Researcher: A tyrosine on one of the target's helices sits amid this site, with an acidic patch and some loops nearby. The target is a CdiI immunity protein domain-containing protein from Gammaproteobacteria, and the binder is a nanobody, numbered sequentially rather than by an antibody scheme.

Target: MKKRNGRLNGVMYALFHLRNLEDARANQYMYNIYDLFTQEFDATTQNETITTIELALESGNINQFCTLPGLPGSDEFKTEYLKIVLSHLKGAIA

Starting nanobody: QVQLQESGGGLVQAGGSLRLSCAASGSISRKSFRGWYRQAPGKQREFVAISVLRYSYYAGSVKGRFTISRDNAKNTVYLQMNSLEPEDTAVYYCNVFDDDDDYWGQGTQVTVSA

In silico complex, binder last:
């Protein structure tokens, strides 16, 4: 089994704060994630983040890319969250 | 390789305050995640606070009472705990995460008496 890594910690840590998927769709609850992504990540890190989300969604193994213990949410909730985030991040670099 | 050493735990009466420190040996990236978790007897380890750059998030049960902060020059992360309650009694662990590596301290006991 491949070693877990935390390449999605930078987008997953908002789950400690989110109550539901409607909050994930609302910019007012997610602005820290998007601000971090646009203001602090260089282009290489931005592309790696997007590619890693895509891999996690294709494989169905989100926990392979997140090492934050006790992150709330079922696998289904985390999957839907990442779909929402992926769409926004792709829009931010387009 | 990074090693973490917590300090600042102890016994305090309800309503009191403590400041936990977590000193790191070795260099920690500016963009690393720094966090605090806790574990009460018989319970699973639970999230307390996490910080990356200028952003911080807290568990609902501690929001408004606890503050995570860092001193990059000292390679140290802090947890200021105010208005402590008996339910905050636990071993507190610091965590530092880079992309591929996850580092944990050995823990410091916090006991809050009624």
């Amino acid at each position: 089994m491949k070693k877990r890594n935390g390449r999605l910690n930078g987008v997953m840590y908002a789950l400690f704060h989110l109550r539901n998927l409607e909050d994930a769709r609302a910019n007012q609850y997610m602005y820290n994630i998007y601000d971090l992504f646009t203001q602090e990540f260089d282009a290489t890190t931005q592309n790696e983040t997007i590619t890693t989300i895509e891999l996690a969604l294709e494989s169905g193994n989100i926990n392979q890319f997140c090492t934050l213990p006790g992150l709330p949410g079922s696998d289904e909730f985390k999957t839907e969250y990442l779909k929402i985030v992926l769409s926004h991040l792709k829009g931010a670099i387009a | 390789q990074v090693q973490l050493q917590e300090s600042g735990g102890g016994l305090v009466q309800a309503g009191g305050s403590l400041r936990l420190s977590c000193a790191a040996s070795g260099s920690i990236s500016r963009k690393s995640f720094r966090g605090w978790y806790r574990q009460a007897p018989g319970k699973q380890r639970e999230f307390v606070a996490i910080s990356v750059l200028r952003y911080s998030y807290y568990a609902g049960s501690v929001k408004g009472r606890f503050t995570i902060s860092r001193d990059n020059a000292k390679n140290t992360v802090y947890l200021q705990m105010n208005s402590l309650e008996p339910e905050d009694t636990a071993v507190y662990y610091c965590n530092v995460f880079d992309d591929d590596d996850d580092y944990w301290g050995q823990g410091t006991q916090v006991t809050v008496s009624a």

Modeller: That tyrosine is the target's Tyr13. All structures and outcomes here are computational predictions, presumably reasonable but not measured. Each mutation is in the nanobody, and each mutant is compared with the parent, the best design so far.

Researcher: What does Y55V+Y57F do in CDR2?

Modeller: The mutant is less likely to bind, by the model. In the parent, Tyr55 hydrogen-bonds to target Asp35 and Tyr57 to target Asn32. Both hydroxyls go, and the mutant has no reliable placement, so its contacts are unknown.

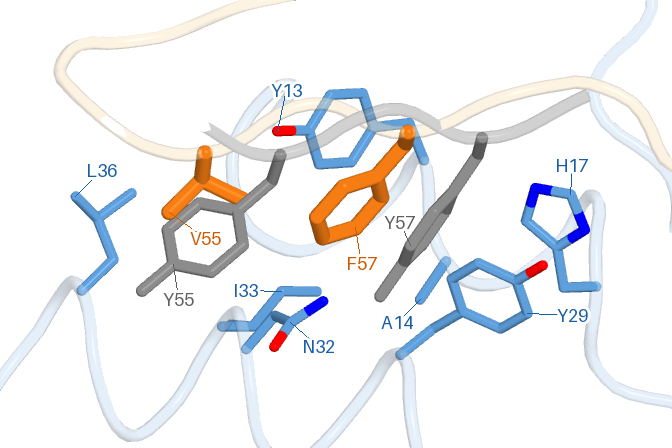
Y55V+Y57F near target Tyr13, Asn32 and Leu36, with old side chains gray, new ones orange and target residues blue. Here and below, any dashes link polar atoms that lie close in one sampled model; the text follows the consensus of the predictions, so the two can differ.

Researcher: And F97I, in CDR3?

Modeller: The modelled interface improves greatly, making this the parent. Phe97 lies against target Asn9 and Thr67, whereas Ile97 meets Pro69. Binder Phe33 gains target Leu68 and binder Ile50 gains target Phe16, although two hydrogen bonds and a salt bridge disappear. The smaller side chain may allow closer hydrophobic packing.

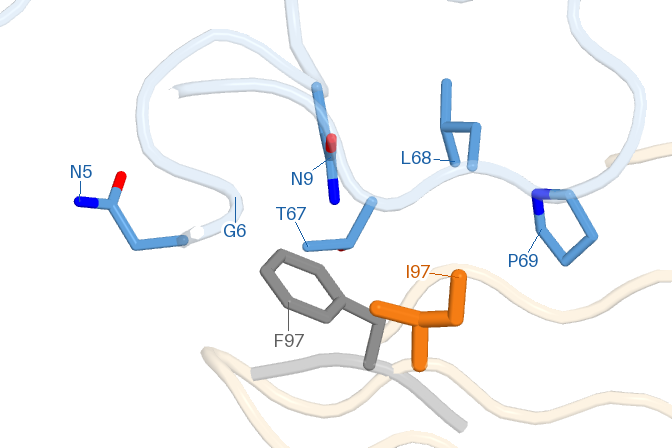
F97I beside target Asn9, Thr67, Leu68 and Pro69.

Researcher: What about Y57F alone?

Modeller: Binding becomes less likely, by the model. The ring keeps target Tyr13, Ala14 and His17 but loses Asn32, and binder Ile50 leaves target Tyr13. In this parent, the hydroxyl seems to help seat the ring.

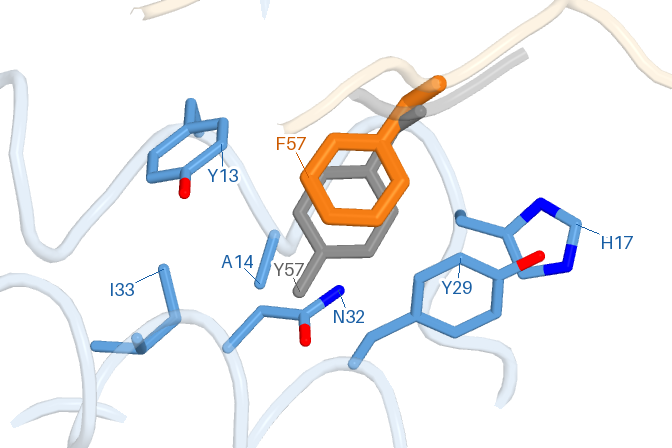
Y57F among target Tyr13, Ala14, His17 and Asn32.

Researcher: How does F33Y+S56T fare?

Modeller: It improves the modelled interface and is carried forward. In CDR1, Tyr33 keeps phenylalanine's contacts with target Asn9, Tyr13 and Leu68, and adds a hydrogen bond to the Gly10 backbone. In CDR2, Ser56 only grazes target Asn32, while Thr56 bonds to it through the backbone. Either mutation could be responsible.

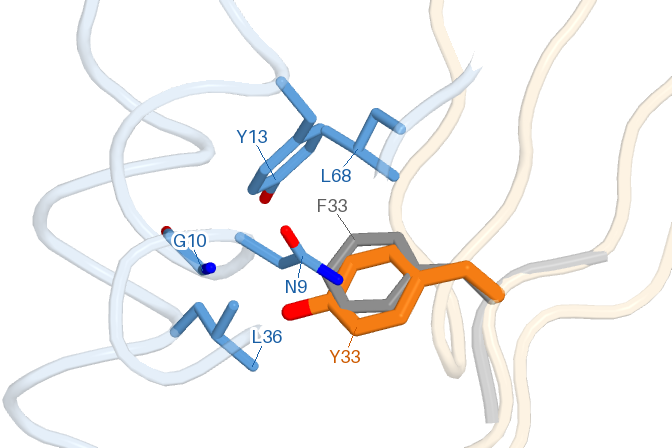
F33Y with target Asn9, Gly10, Tyr13 and Leu68.

Researcher: And Y55V by itself?

Modeller: The modelled interface deteriorates sharply. Tyr55 spans target Tyr13, Asn32, Asp35 and Leu36, hydrogen-bonding to Asp35. Valine retains only the first two, probably because it lacks both the reach and a donor for the carboxylate.

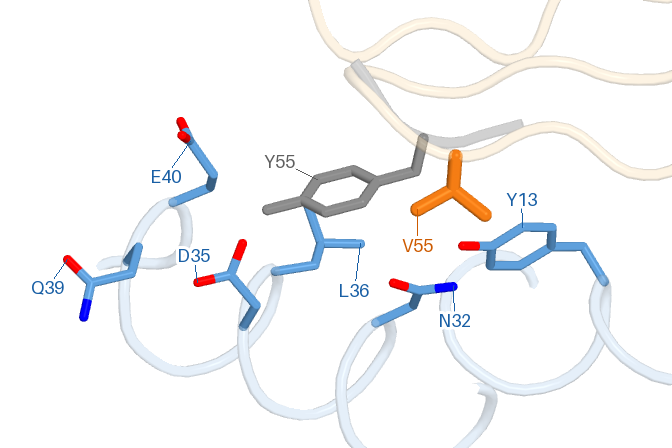
Y55V facing target Tyr13, Asn32, Asp35 and Leu36.

Researcher: What does Y55V+Y57F do on this parent?

Modeller: The mutant is far less likely to bind, by the model, and cannot be placed with confidence. It removes the groups that bond to target Asp35 and, in this parent, the Tyr29 backbone. Since Y55V alone is so costly, it may account for much of the drop.

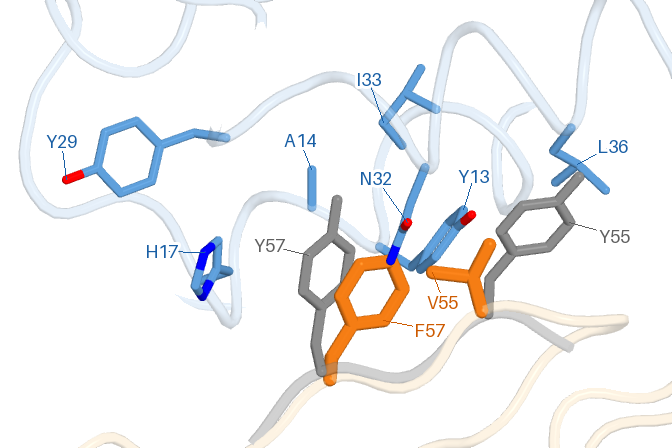
Y55V+Y57F laid onto the parent's pose, near target Tyr13, Tyr29 and Asn32.

Researcher: How about I28V+Y57F?

Modeller: The modelled interface deteriorates greatly. Position 28, in CDR1, has no lasting target contact with either side chain. Phe57 touches target Tyr29 but loses the hydrogen bond to its backbone, and binder Thr56 loses its bond to target Asn32. The missing hydroxyl is a plausible cause, though Val28 could alter the shape of its loop.

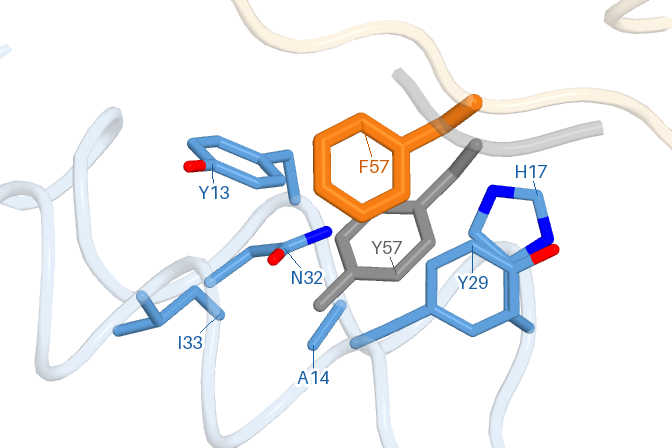
Y57F near target Tyr13, His17, Tyr29 and Asn32.

Researcher: And N95D+D100Y, in CDR3?

Modeller: By the model, binding is much less likely. Tyr100 keeps aspartate's contact with target Asn5 and adds a hydrogen bond to Arg7. However, Asp95 hardly reaches target Pro69, which Asn95 rests against, and binder Tyr37 loses its bond to that proline's backbone. A charge beside this nonpolar loop may cost more than the tyrosine gains.

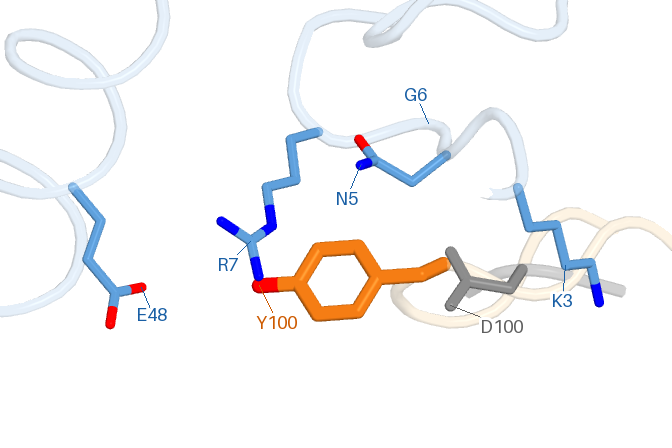
D100Y beside target Asn5, Gly6 and Arg7.

Researcher: What happens with R30S+Y33M+Y58F?

Modeller: There is a large deterioration in the modelled interface. Met33 keeps target Asn9 and Tyr13 but gives up Leu68 and the bond to Gly10. Ser30 drops arginine's faint contact with target Glu40, while Phe58 gains a backbone bond to target His17. Losing the ring at 33 may matter most, but that change is not isolated.

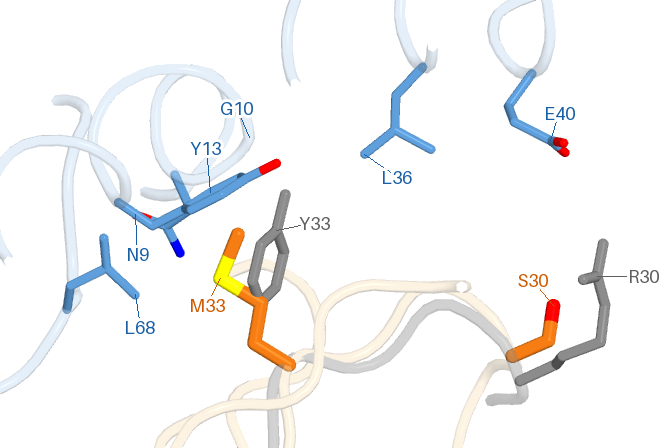
Y33M and R30S with target Gly10, Tyr13, Glu40 and Leu68.

Researcher: And V52W+R54H, in CDR2?

Modeller: This mutant is less likely to bind, by the model. Val52 touches only target Tyr13, and tryptophan adds Gly10 and Leu36. But His54 loses arginine's salt bridges to target Asp35 and Glu40, and binder residues 56 and 57 lose hydrogen bonds. The bulky indole may displace the loop, or the lost charge may matter.

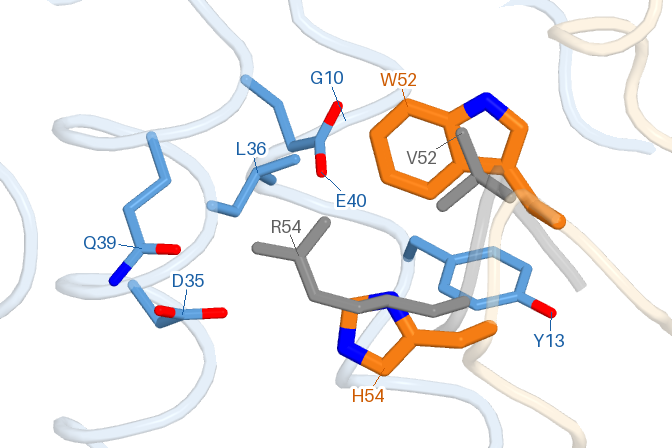
V52W+R54H near target Tyr13, Asp35, Leu36 and Glu40.

Researcher: What of T56S+Y57K?

Modeller: The modelled interface deteriorates markedly. Ser56 loses the backbone bond to target Asn32. Lys57 still bonds to the target's Tyr29 backbone but no longer covers Ala14 or Asn32. That suggests a hydrogen bond cannot substitute for a broad ring here.

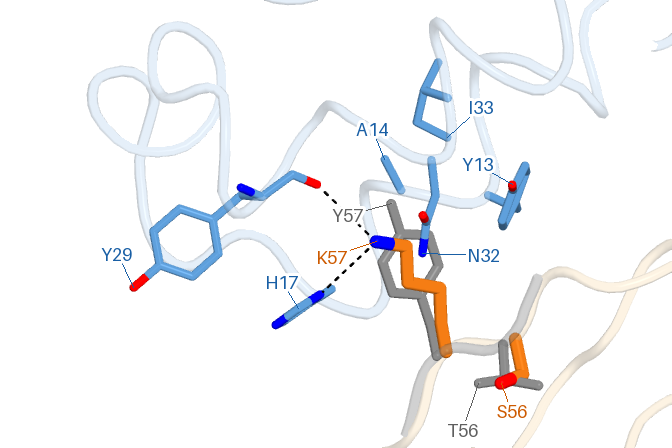
T56S+Y57K near target Ala14, Tyr29 and Asn32.

Researcher: How does Y57F+I97F+D102H do?

Modeller: It is more likely to bind, by the model, and becomes the parent. Where Asp102 makes no steady contact, His102 hydrogen-bonds to target Thr67, including its backbone. Position 97 trades target Pro69 for Gly6 and Asn9. Phe57 shifts from target Ala14 and His17 toward Tyr29 and Ile33, and binder Tyr33 moves onto target Leu36, losing its Gly10 bond. Phenylalanine fares worse at both 57 and 97 in earlier comparisons, so His102 may support a different seating that suits them, though no mutant tests it alone.

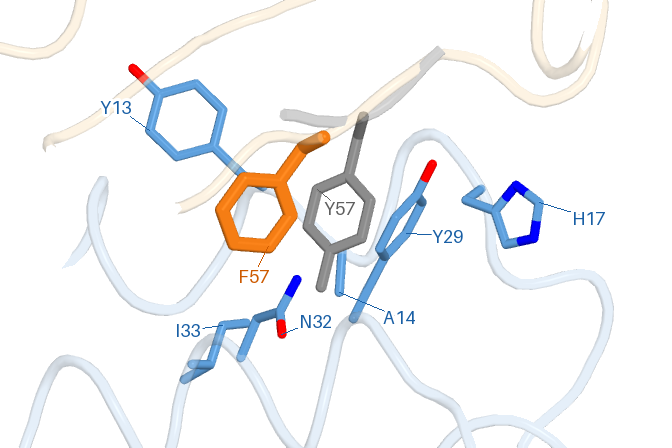
Y57F among target Tyr13, Tyr29, Asn32 and Ile33.

Researcher: And R54Y+D101E?

Modeller: The modelled interface is about as good, so the parent stays. Arg54's salt bridges to target Asp35 and Glu40 vanish, as does Asp101's to target Lys2, and neither replacement holds a contact. Binder Lys31 now pairs with target Glu40, which may compensate. These bridges appear dispensable here.

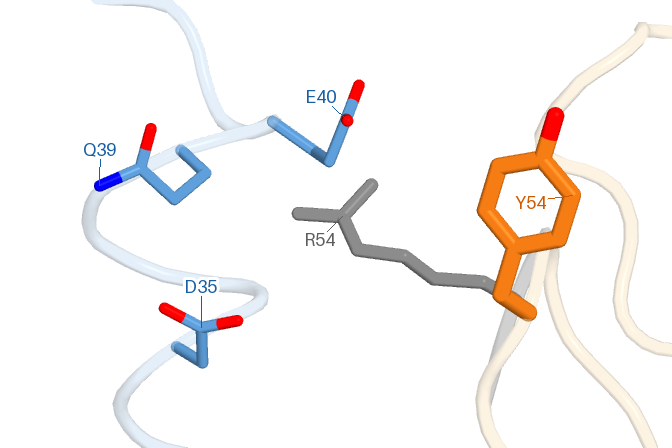
R54Y by target Asp35, Gln39 and Glu40.

Researcher: What about K31N+S32D+Y33F, in CDR1?

Modeller: Binding is far less likely, by the model, and no dependable pose emerges. In the parent, Lys31 bonds to the target's Glu40 backbone, Ser32 makes no steady contact, and Tyr33 covers target Gly10, Tyr13 and Leu36. Removing a positive charge and adding a negative one near Glu40 could be unfavorable, but the three effects cannot be separated.

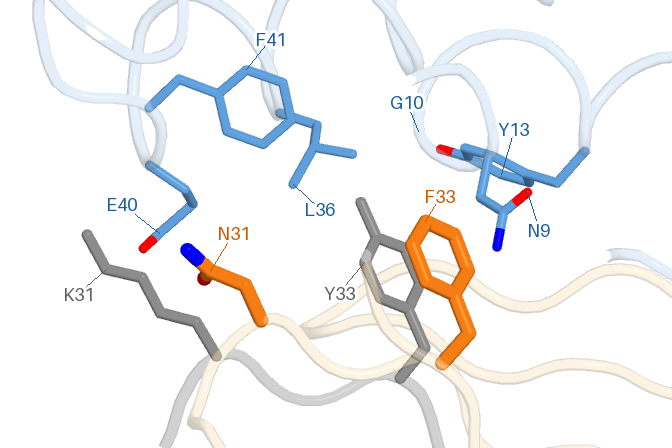
Y33F and K31N near target Gly10, Tyr13, Leu36 and Glu40.

Researcher: And I50L+T56V, in CDR2?

Modeller: The modelled interface deteriorates substantially. Leu50 touches target Tyr13 as isoleucine does, and Val56 loses only marginal contacts with target Tyr29 and Asn32, which hardly explains it. The effect may be indirect, since binder Tyr58 and Gly60 lose backbone bonds to target Tyr29 and Phe16.

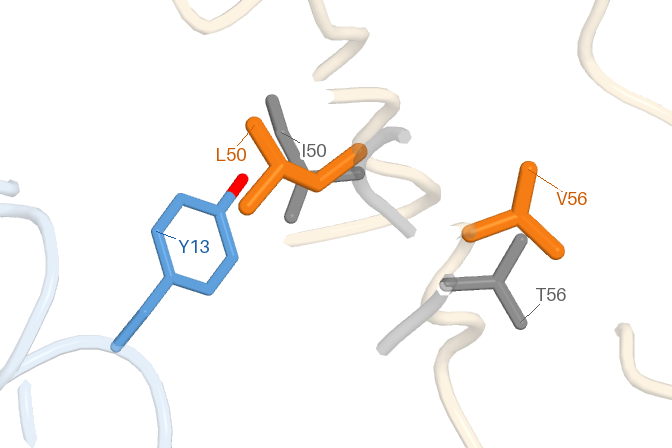
I50L+T56V with target Tyr13.

Researcher: How does K31R+L53K fare?

Modeller: It is much less likely to bind, by the model. Lys53 keeps leucine's contact with target Glu40, adds a salt bridge to it and reaches Leu36. Arg31, however, bonds to target Thr45 instead of the Glu40 backbone, and binder Gly60 loses its bond to target Phe16. The new charge pair may come at the expense of overall fit.

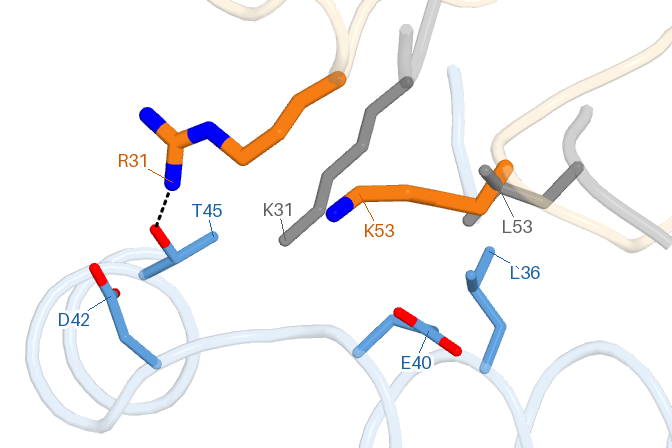
K31R+L53K near target Leu36, Glu40 and Thr45.

Researcher: Which design comes out best?

Modeller: The one carrying F33Y+S56T+Y57F+D102H, with position 97 back to phenylalanine. By the model, it is far more likely to bind than the start, and its interface is predicted with confidence.

Its sequence: QVQLQESGGGLVQAGGSLRLSCAASGSISRKSYRGWYRQAPGKQREFVAISVLRYTFYAGSVKGRFTISRDNAKNTVYLQMNSLEPEDTAVYYCNVFDDDDHYWGQGTQVTVSA

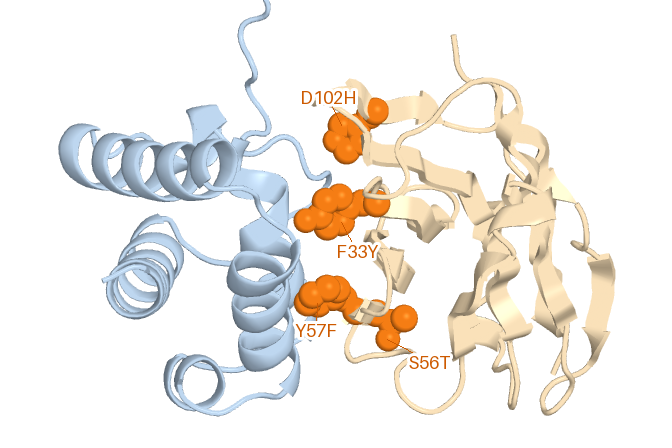
The final complex, with the target pale blue, the binder pale orange and side chains that differ from the start as orange spheres.

Researcher: So what does this target want from a binder?

Modeller: The predictions favor aromatic cover for the target's helices around Tyr13, Asn32 and Leu36. The clearest case is binder Tyr55, which also bonds to target Asp35. They favor rings at binder positions 33 and 57, with tyrosine safer at 57 unless Phe97 and His102 accompany the change. Along the target loop from Thr67 to Pro69, the best design offers His102 for hydrogen bonds and framework Tyr37 and Trp104 for packing, while position 97 takes isoleucine or phenylalanine depending on context.

They disfavor shrinking Tyr55 and, on the evidence of combined mutations only, flexible chains at 33 or 57, acids at 32 or 95, and disturbing Lys31, Ile50 or Thr56. Salt bridges appear to be a poor guide here: one mutant loses several at no predicted cost, and another gains some and fares far worse.